# Side-chain substitutions in a minibinder against an EthD domain

The target is an EthD domain-containing protein from the leotiomyceta fungi, possibly one domain of a longer chain. Its site is a largely helical surface rich in alanine, glycine and proline, bordered by loops and a strand.

Target sequence: MPAATATVLYPQTSDSDFKLDYYLSSHMPMVMKHFGPHGMTGYNVTKLTGTPSGDKSEYSVQCILQFEQADQIPKALAAEGATVMGDIPNFSNKQPVIFLGEVVGTN

Starting binder: QSALQRILDNARYTARFFFRLLIRLIRQYEDNPEKMSREELEEVIRQLRRNVRESIRMTRRQIRRVLRSQ

A model of the two together, with the target as the first chain:
Amino acid sequence: MPAATATVLYPQTSDSDFKLDYYLSSHMPMVMKHFGPHGMTGYNVTKLTGTPSGDKSEYSVQCILQFEQADQIPKALAAEGATVMGDIPNFSNKQPVIFLGEVVGTN
Amino acid sequence: QSALQRILDNARYTARFFFRLLIRLIRQYEDNPEKMSREELEEVIRQLRRNVRESIRMTRRQIRRVLRSQ
């Protein structure tokens, strides 16, 4: 298990436009290429399908970026983040919400 | 939403994010100078500057592409 994560959530509203094929085939490989030298070890992408009650999710796509250590994430963002974020218009008309975290438990 | 507007929205988001990241890094150095040397901070800032230039080039390319398609 990686020691740290960046959780990326793309808002879902009635006018959201998210190109998942581009995200998986082009954007995320580029992200891995840029952040890999800065300690990124992997990622998981989840298409969010709703709440347990069946209500629509406020977010459509979640990506969890896995890093070796928490202090790597701000440095990776400083080094490569603006370039990575510059690709967003190619797949989304919404900007993400990003949460940084530490892995404090696993099974 | 127009193609130009989504590019501009992202450019504003990226600029704001980057500025706040810079402030965070400086404050972290000031609060914990033993965890990051001055040389390390200066290198991160050099990388940030280079990264911003690349982002601006990407935005300009995106704008040109949209204008050509009109």

All structures and outcomes here are model predictions, not experimental findings. Helix 1 of the 70-residue binder runs from the target's Asn93 loop past Met85 to Pro74, while helix 2 follows target Ala78 to Asp87. Residues numbered above 70 are the target's, and the others are the binder's unless stated. Each mutant is made from, and compared with, the incumbent, the best design so far.

## The Pro89 region and the Ala78 patch

The pair R6G and N10I is predicted to be deleterious. Glycine gives up Arg6's salt bridge to target Asp17 and its hydrogen bonds to the Pro89 and Ser92 backbone. Ile10 lies against Ile88, Pro89 and the adjoining loop but cannot reproduce Asn10's bonds to Gln95 and the Met85 backbone. Either polar loss could be responsible.

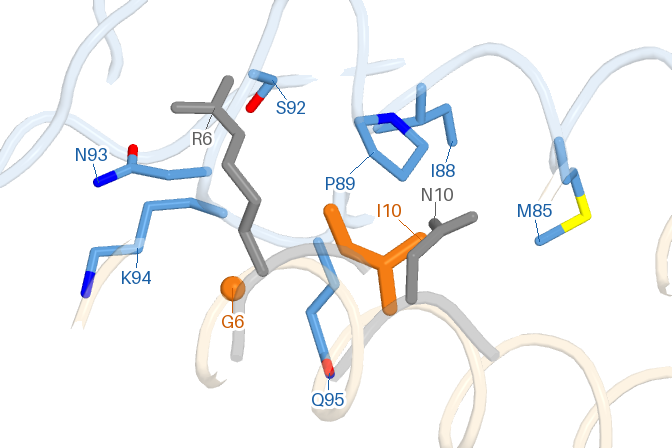
R6G and N10I near target Met85, Pro89 and Gln95, with old side chains gray, new ones orange and target residues blue. Dashes in these pictures mark polar contacts in a single prediction; a bond that most other predictions lack is treated as absent in the text.

Combining N10L with L21V gives a predicted loss. Val21 keeps the contacts with target Pro74, Leu77 and Ala78, whereas Leu10 forfeits the amide's hydrogen bonds and Arg6 parts from target Asp17. The contacts point toward position 10 without isolating it.

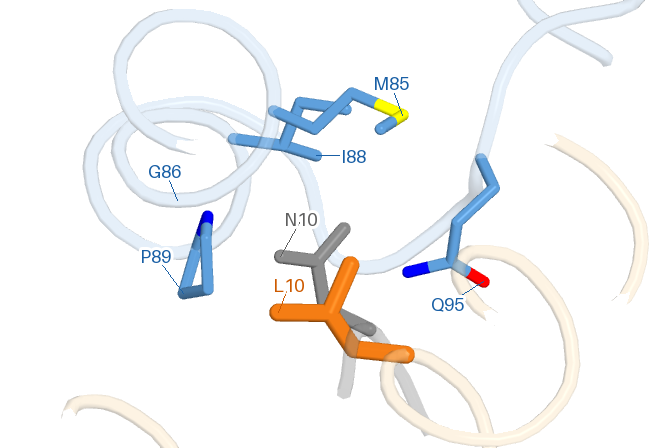
N10L beside target Met85, Pro89 and Gln95.

Together, L25A and L48R are predicted to diminish binding. Leu25 only grazes target Pro74 and Ala78, and alanine makes no lasting contact. Arg48 still meets Ala78 but brings a charge to a nonpolar spot. Binder Leu21 also loses Pro74 and Leu77, suggesting that this end loosens.

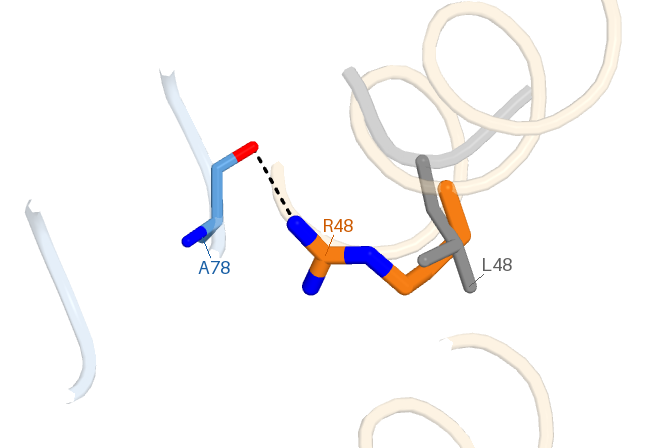
L48R at target Ala78, with the old binder superimposed on the new pose.

I7L is predicted to be neutral. Leucine rests more fully on target Pro89 than isoleucine does, while Asn10 loses Ile88, perhaps an even trade.

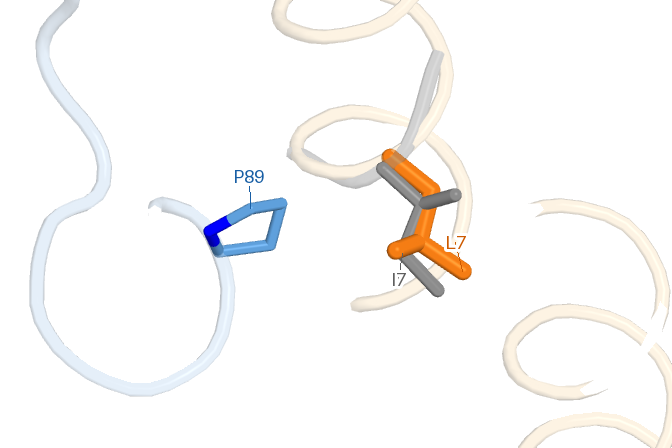
I7L next to target Pro89.

A predicted loss follows from R6K with Q47I. Lys6 keeps the Pro89 backbone bond but not the Ser92 bond or the salt bridge to target Asp17. Ile47 sits on Ala79 as glutamine does, yet nearby Asn51 exchanges its Thr83 bonds for the Ala82 backbone. Both helices are affected, leaving the cause open.

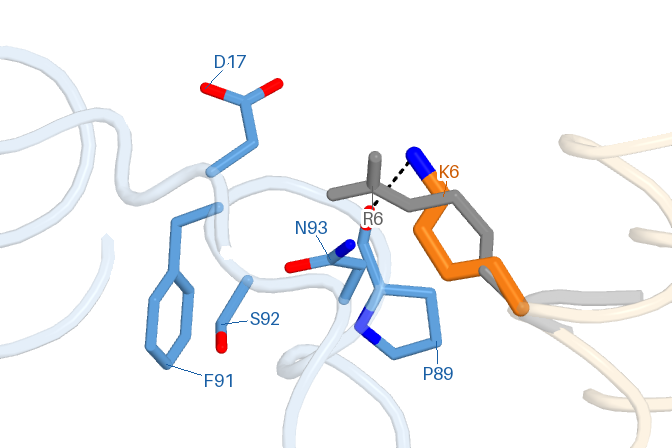
R6K among target Asp17, Pro89, Ser92 and Asn93.

## The Met85 surface and the helix 2 contacts

Y13W is predicted to boost binding, and this mutant becomes the incumbent. Tyr13 contacts target Met85, Gln95 and Pro96 and hydrogen-bonds to the Pro96 backbone. Tryptophan surrenders that bond but extends the packing to Ile88 and Ile98. Broader coverage of this hydrophobic surface appears to outweigh the hydroxyl.

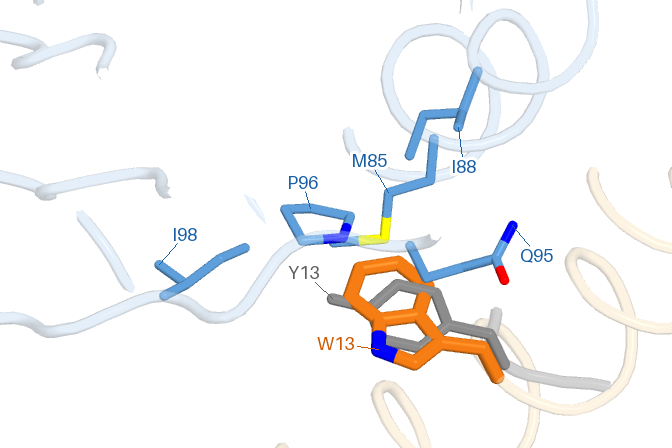
Y13W against target Met85, Ile88, Pro96 and Ile98.

With F18V, predicted binding is essentially unchanged. Phe18 covers target Gly81, Ala82 and Met85, whereas valine only brushes Ala82. New contacts elsewhere, including Thr14 with Ala82 and Asn10 with Ile88, may compensate. The incumbent keeps phenylalanine.

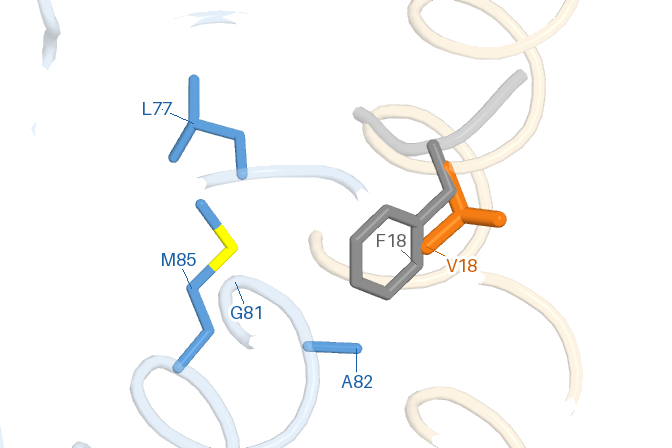
F18V facing target Gly81, Ala82 and Met85.

The helix 2 substitution Q62T is predicted to be deleterious. Gln62 hydrogen-bonds to the backbone of target Gly86, where the absence of a side chain eases access. Threonine makes no stable contact, probably because it is too short to span the gap.

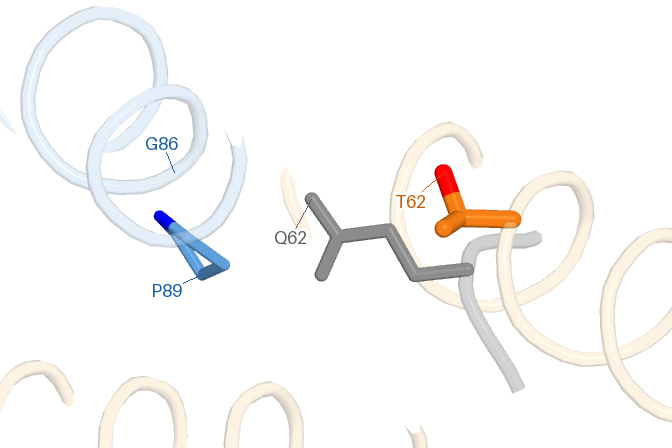
Q62T near target Gly86 and Pro89.

L48I yields a predicted gain and is carried forward with Y13W. Both isomers contact target Ala78, while neighbouring Asn51 shifts a backbone hydrogen bond from Leu77 to Gly81. The β-branched side chain may seat helix 2 differently, although its own contact does not explain the gain.

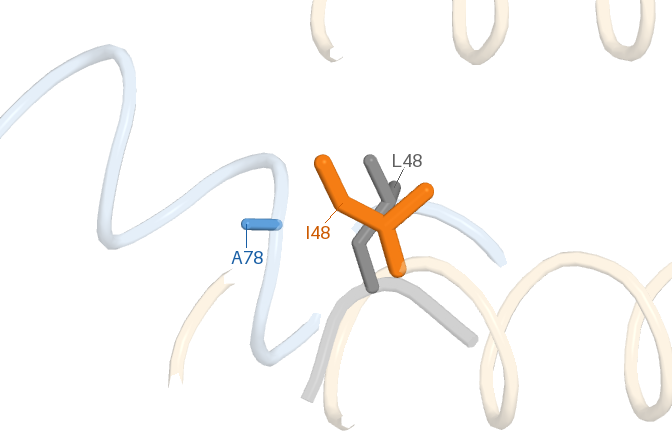
L48I against target Ala78.

## Polar contacts with the target backbone

Lengthening an amide through N51Q is predicted to be neutral. Glutamine retains bonds to the backbone of target Ala79, Gly81 and Ala82, loses that to Ala78, and adds packing against Ala79 and Glu80. Either amide seems to suit this stretch, and Asn51 stays.

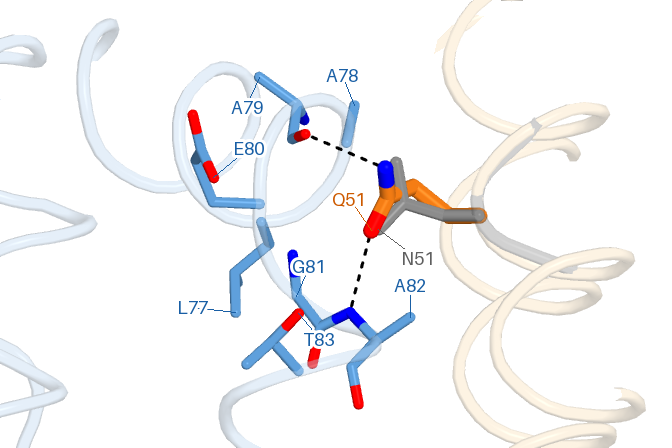
N51Q along target Leu77 to Thr83.

R6K, now alone, makes no appreciable predicted difference and is not retained. Lysine keeps Pro89 and Asn93 but loses the salt bridge to target Asp17. It also avoids arginine's close approach to the like-charged target Lys19, a possible offset. This casts suspicion on Q47I in the earlier pair, though the background has changed.

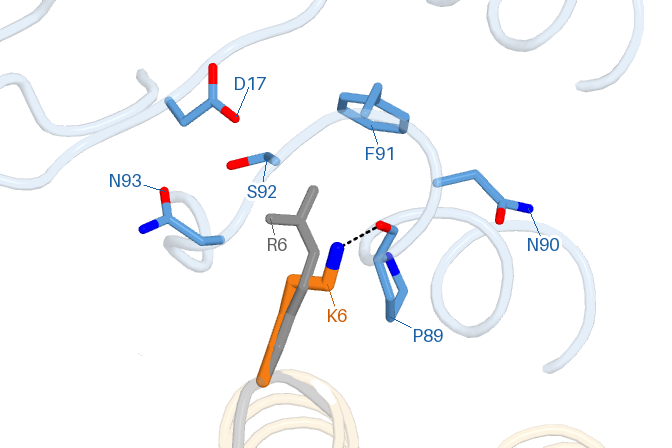
R6K near target Asp17, Pro89 and Asn93.

For N10D with E54H, the result is a large predicted loss. Asp10 still bonds to target Gln95 but loses Ile88, Pro89 and the Met85 backbone bond. A carboxylate cannot donate a hydrogen bond to a carbonyl and is costly to bury, which plausibly contributes. However, His54 also has less contact with Ala82 than glutamate, and Arg6 loses target Asp17 and Pro89.

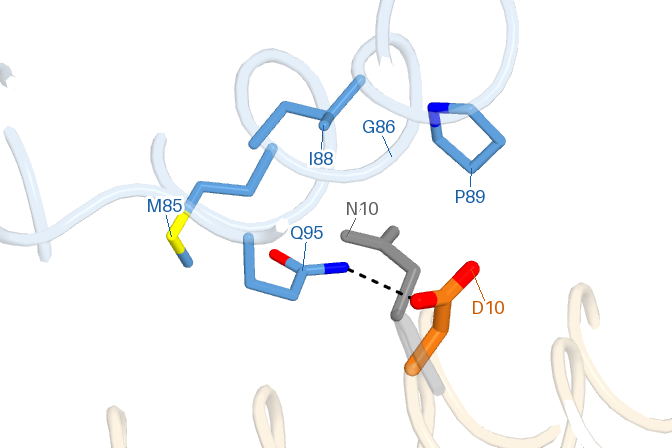
N10D beside target Met85, Ile88, Pro89 and Gln95.

## Along helix 1, between target Pro74 and Asn93

The double mutant F17W and L21F is predicted to bind about as well as the incumbent, which stands. Trp17 contacts the same target Leu77 and Met85 as phenylalanine, and Phe21 keeps Pro74 and Ala78 but loses Leu77. The extra bulk finds no new partners.

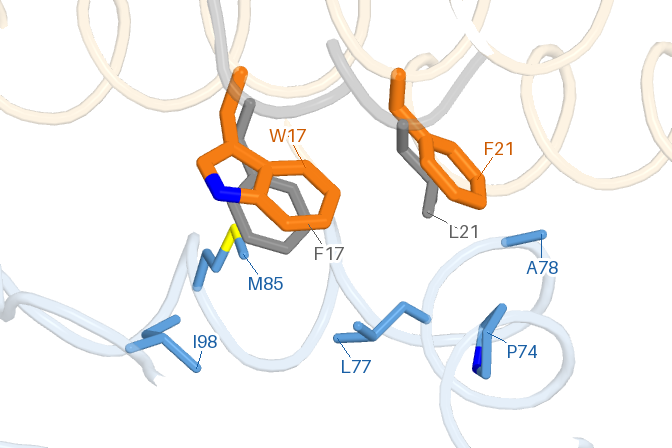
F17W and L21F over target Pro74, Leu77, Ala78 and Met85.

Adding a hydroxyl through F17Y is predicted to diminish binding. The ring still meets target Leu77 and Met85, but Phe18 loses Met85 and Leu21 loses Pro74 and Leu77. A polar group with no bonding partner on the target may disturb this hydrophobic cluster.

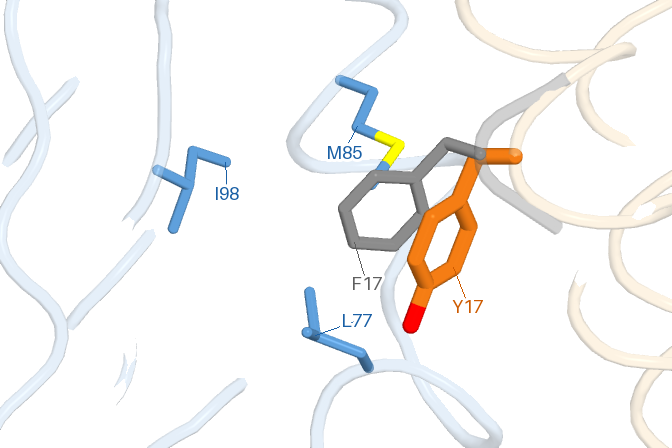
F17Y near target Leu77, Met85 and Ile98.

The prediction for R6I is neutral, so arginine remains. Isoleucine leans on target Pro89 and Asn93 with neither a salt bridge nor a backbone bond. As with lysine, simple packing and relief from the charge of target Lys19 may suffice.

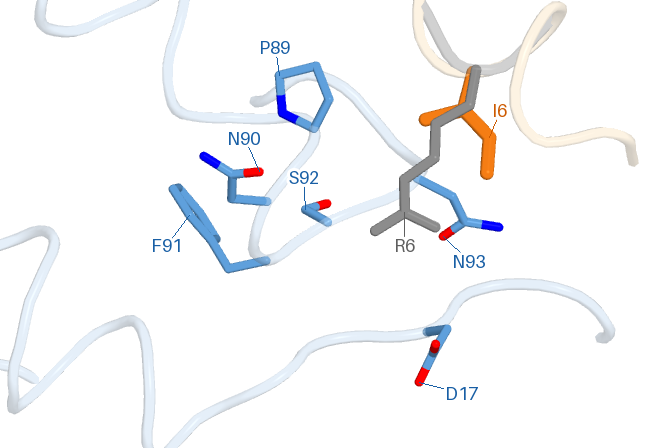
R6I with target Asp17, Pro89 and Asn93.

D9N with L25F is predicted to be beneficial, and both enter the incumbent. Position 9 loses its charge but only skims target Gln95 before and after. Phe25 turns leucine's glancing contact with Pro74 into packing against Pro74 and Lys75. The ring offers the more visible explanation, but neither substitution is tested alone.

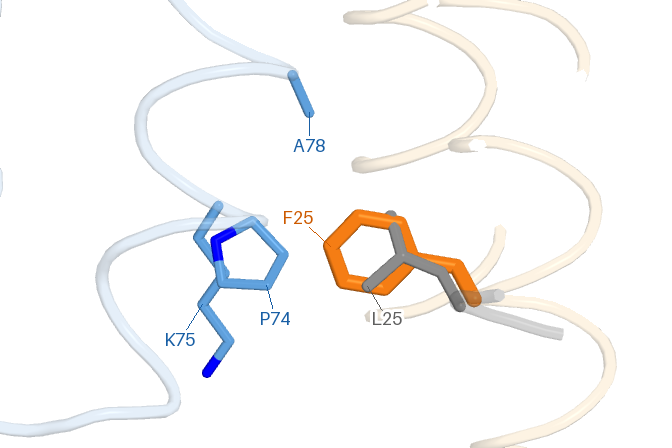
L25F beside target Pro74, Lys75 and Ala78.

Pairing T14N with F18Y produces a predicted loss. Asn14 contacts target Met85 as threonine does, and Tyr18 adds a hydrogen bond to the Ala82 backbone. Meanwhile Asn10 loses its Gln95 bond and Trp13 loses Ile88, so the more polar pair may displace its neighbours.

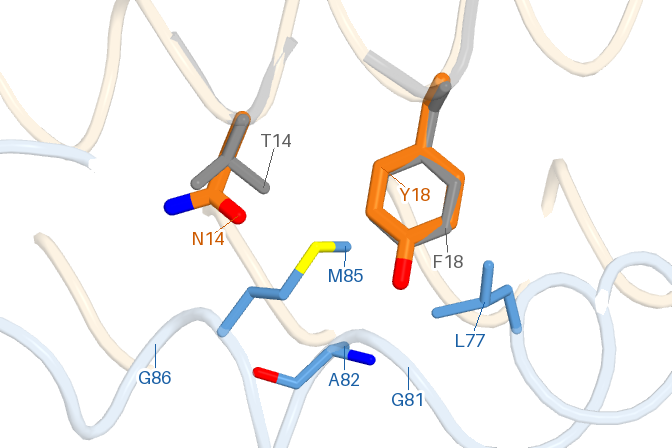
T14N and F18Y facing target Gly81, Ala82 and Met85.

F18V with F25Y is predicted to be deleterious. Val18 again gives up most of the ring's contacts. Tyr25 hydrogen-bonds to the backbone of target Pro74 and Lys75 but no longer packs against Lys75, and Leu21 loses Pro74. Because F18V is neutral in an earlier background, the tyrosine or the combination is the likelier cause.

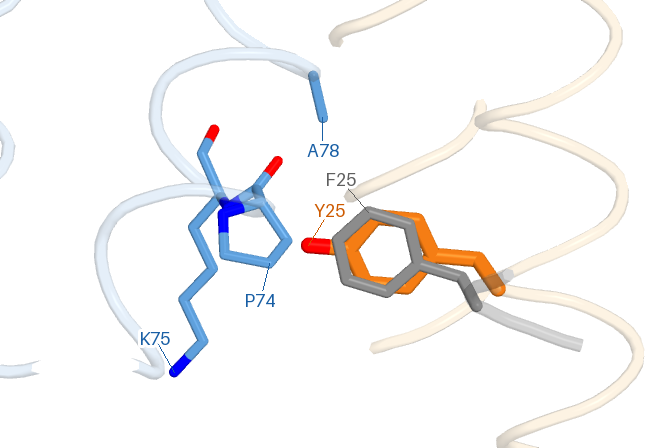
F25Y near target Pro74, Lys75 and Ala78.

## The interface as a whole

The best design carries D9N, Y13W, L25F and L48I. It shows a large predicted gain over the start, and its interface is modelled with confidence.

Final binder: QSALQRILNNARWTARFFFRLLIRFIRQYEDNPEKMSREELEEVIRQIRRNVRESIRMTRRQIRRVLRSQ

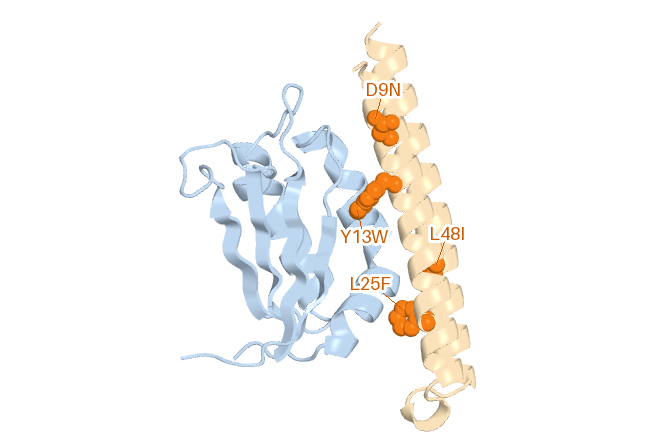
The final complex, with the target pale blue, the binder pale orange, and the D9N, Y13W, L25F and L48I side chains as orange spheres.

The predictions favor a hydrophobic stripe along binder helix 1: tryptophan at 13 over target Met85, Ile88 and Ile98, phenylalanine or tryptophan at 17 over Leu77 and Met85, and leucine or phenylalanine at 21 over Pro74 and Ala78. Phe25, introduced alongside Asn9, extends the stripe to Lys75. On helix 2, isoleucine is preferred to leucine at 48, opposite Ala78.

Around this core, they favor neutral amides that reach the target backbone: Asn10 to Met85, asparagine or glutamine at 51 to the Ala79 to Ala82 stretch, and Gln62 to Gly86. Position 6 accepts arginine, lysine or isoleucine, so its salt bridge appears dispensable.

They disfavor tyrosine at 17 and the shorter threonine at 62. On the weaker evidence of paired substitutions, they also disfavor replacing Asn10, especially with aspartate, and placing tyrosine at 18 or 25, isoleucine at 47 or arginine at 48. On this surface, an added hydrogen bond does not appear to repay disturbed packing.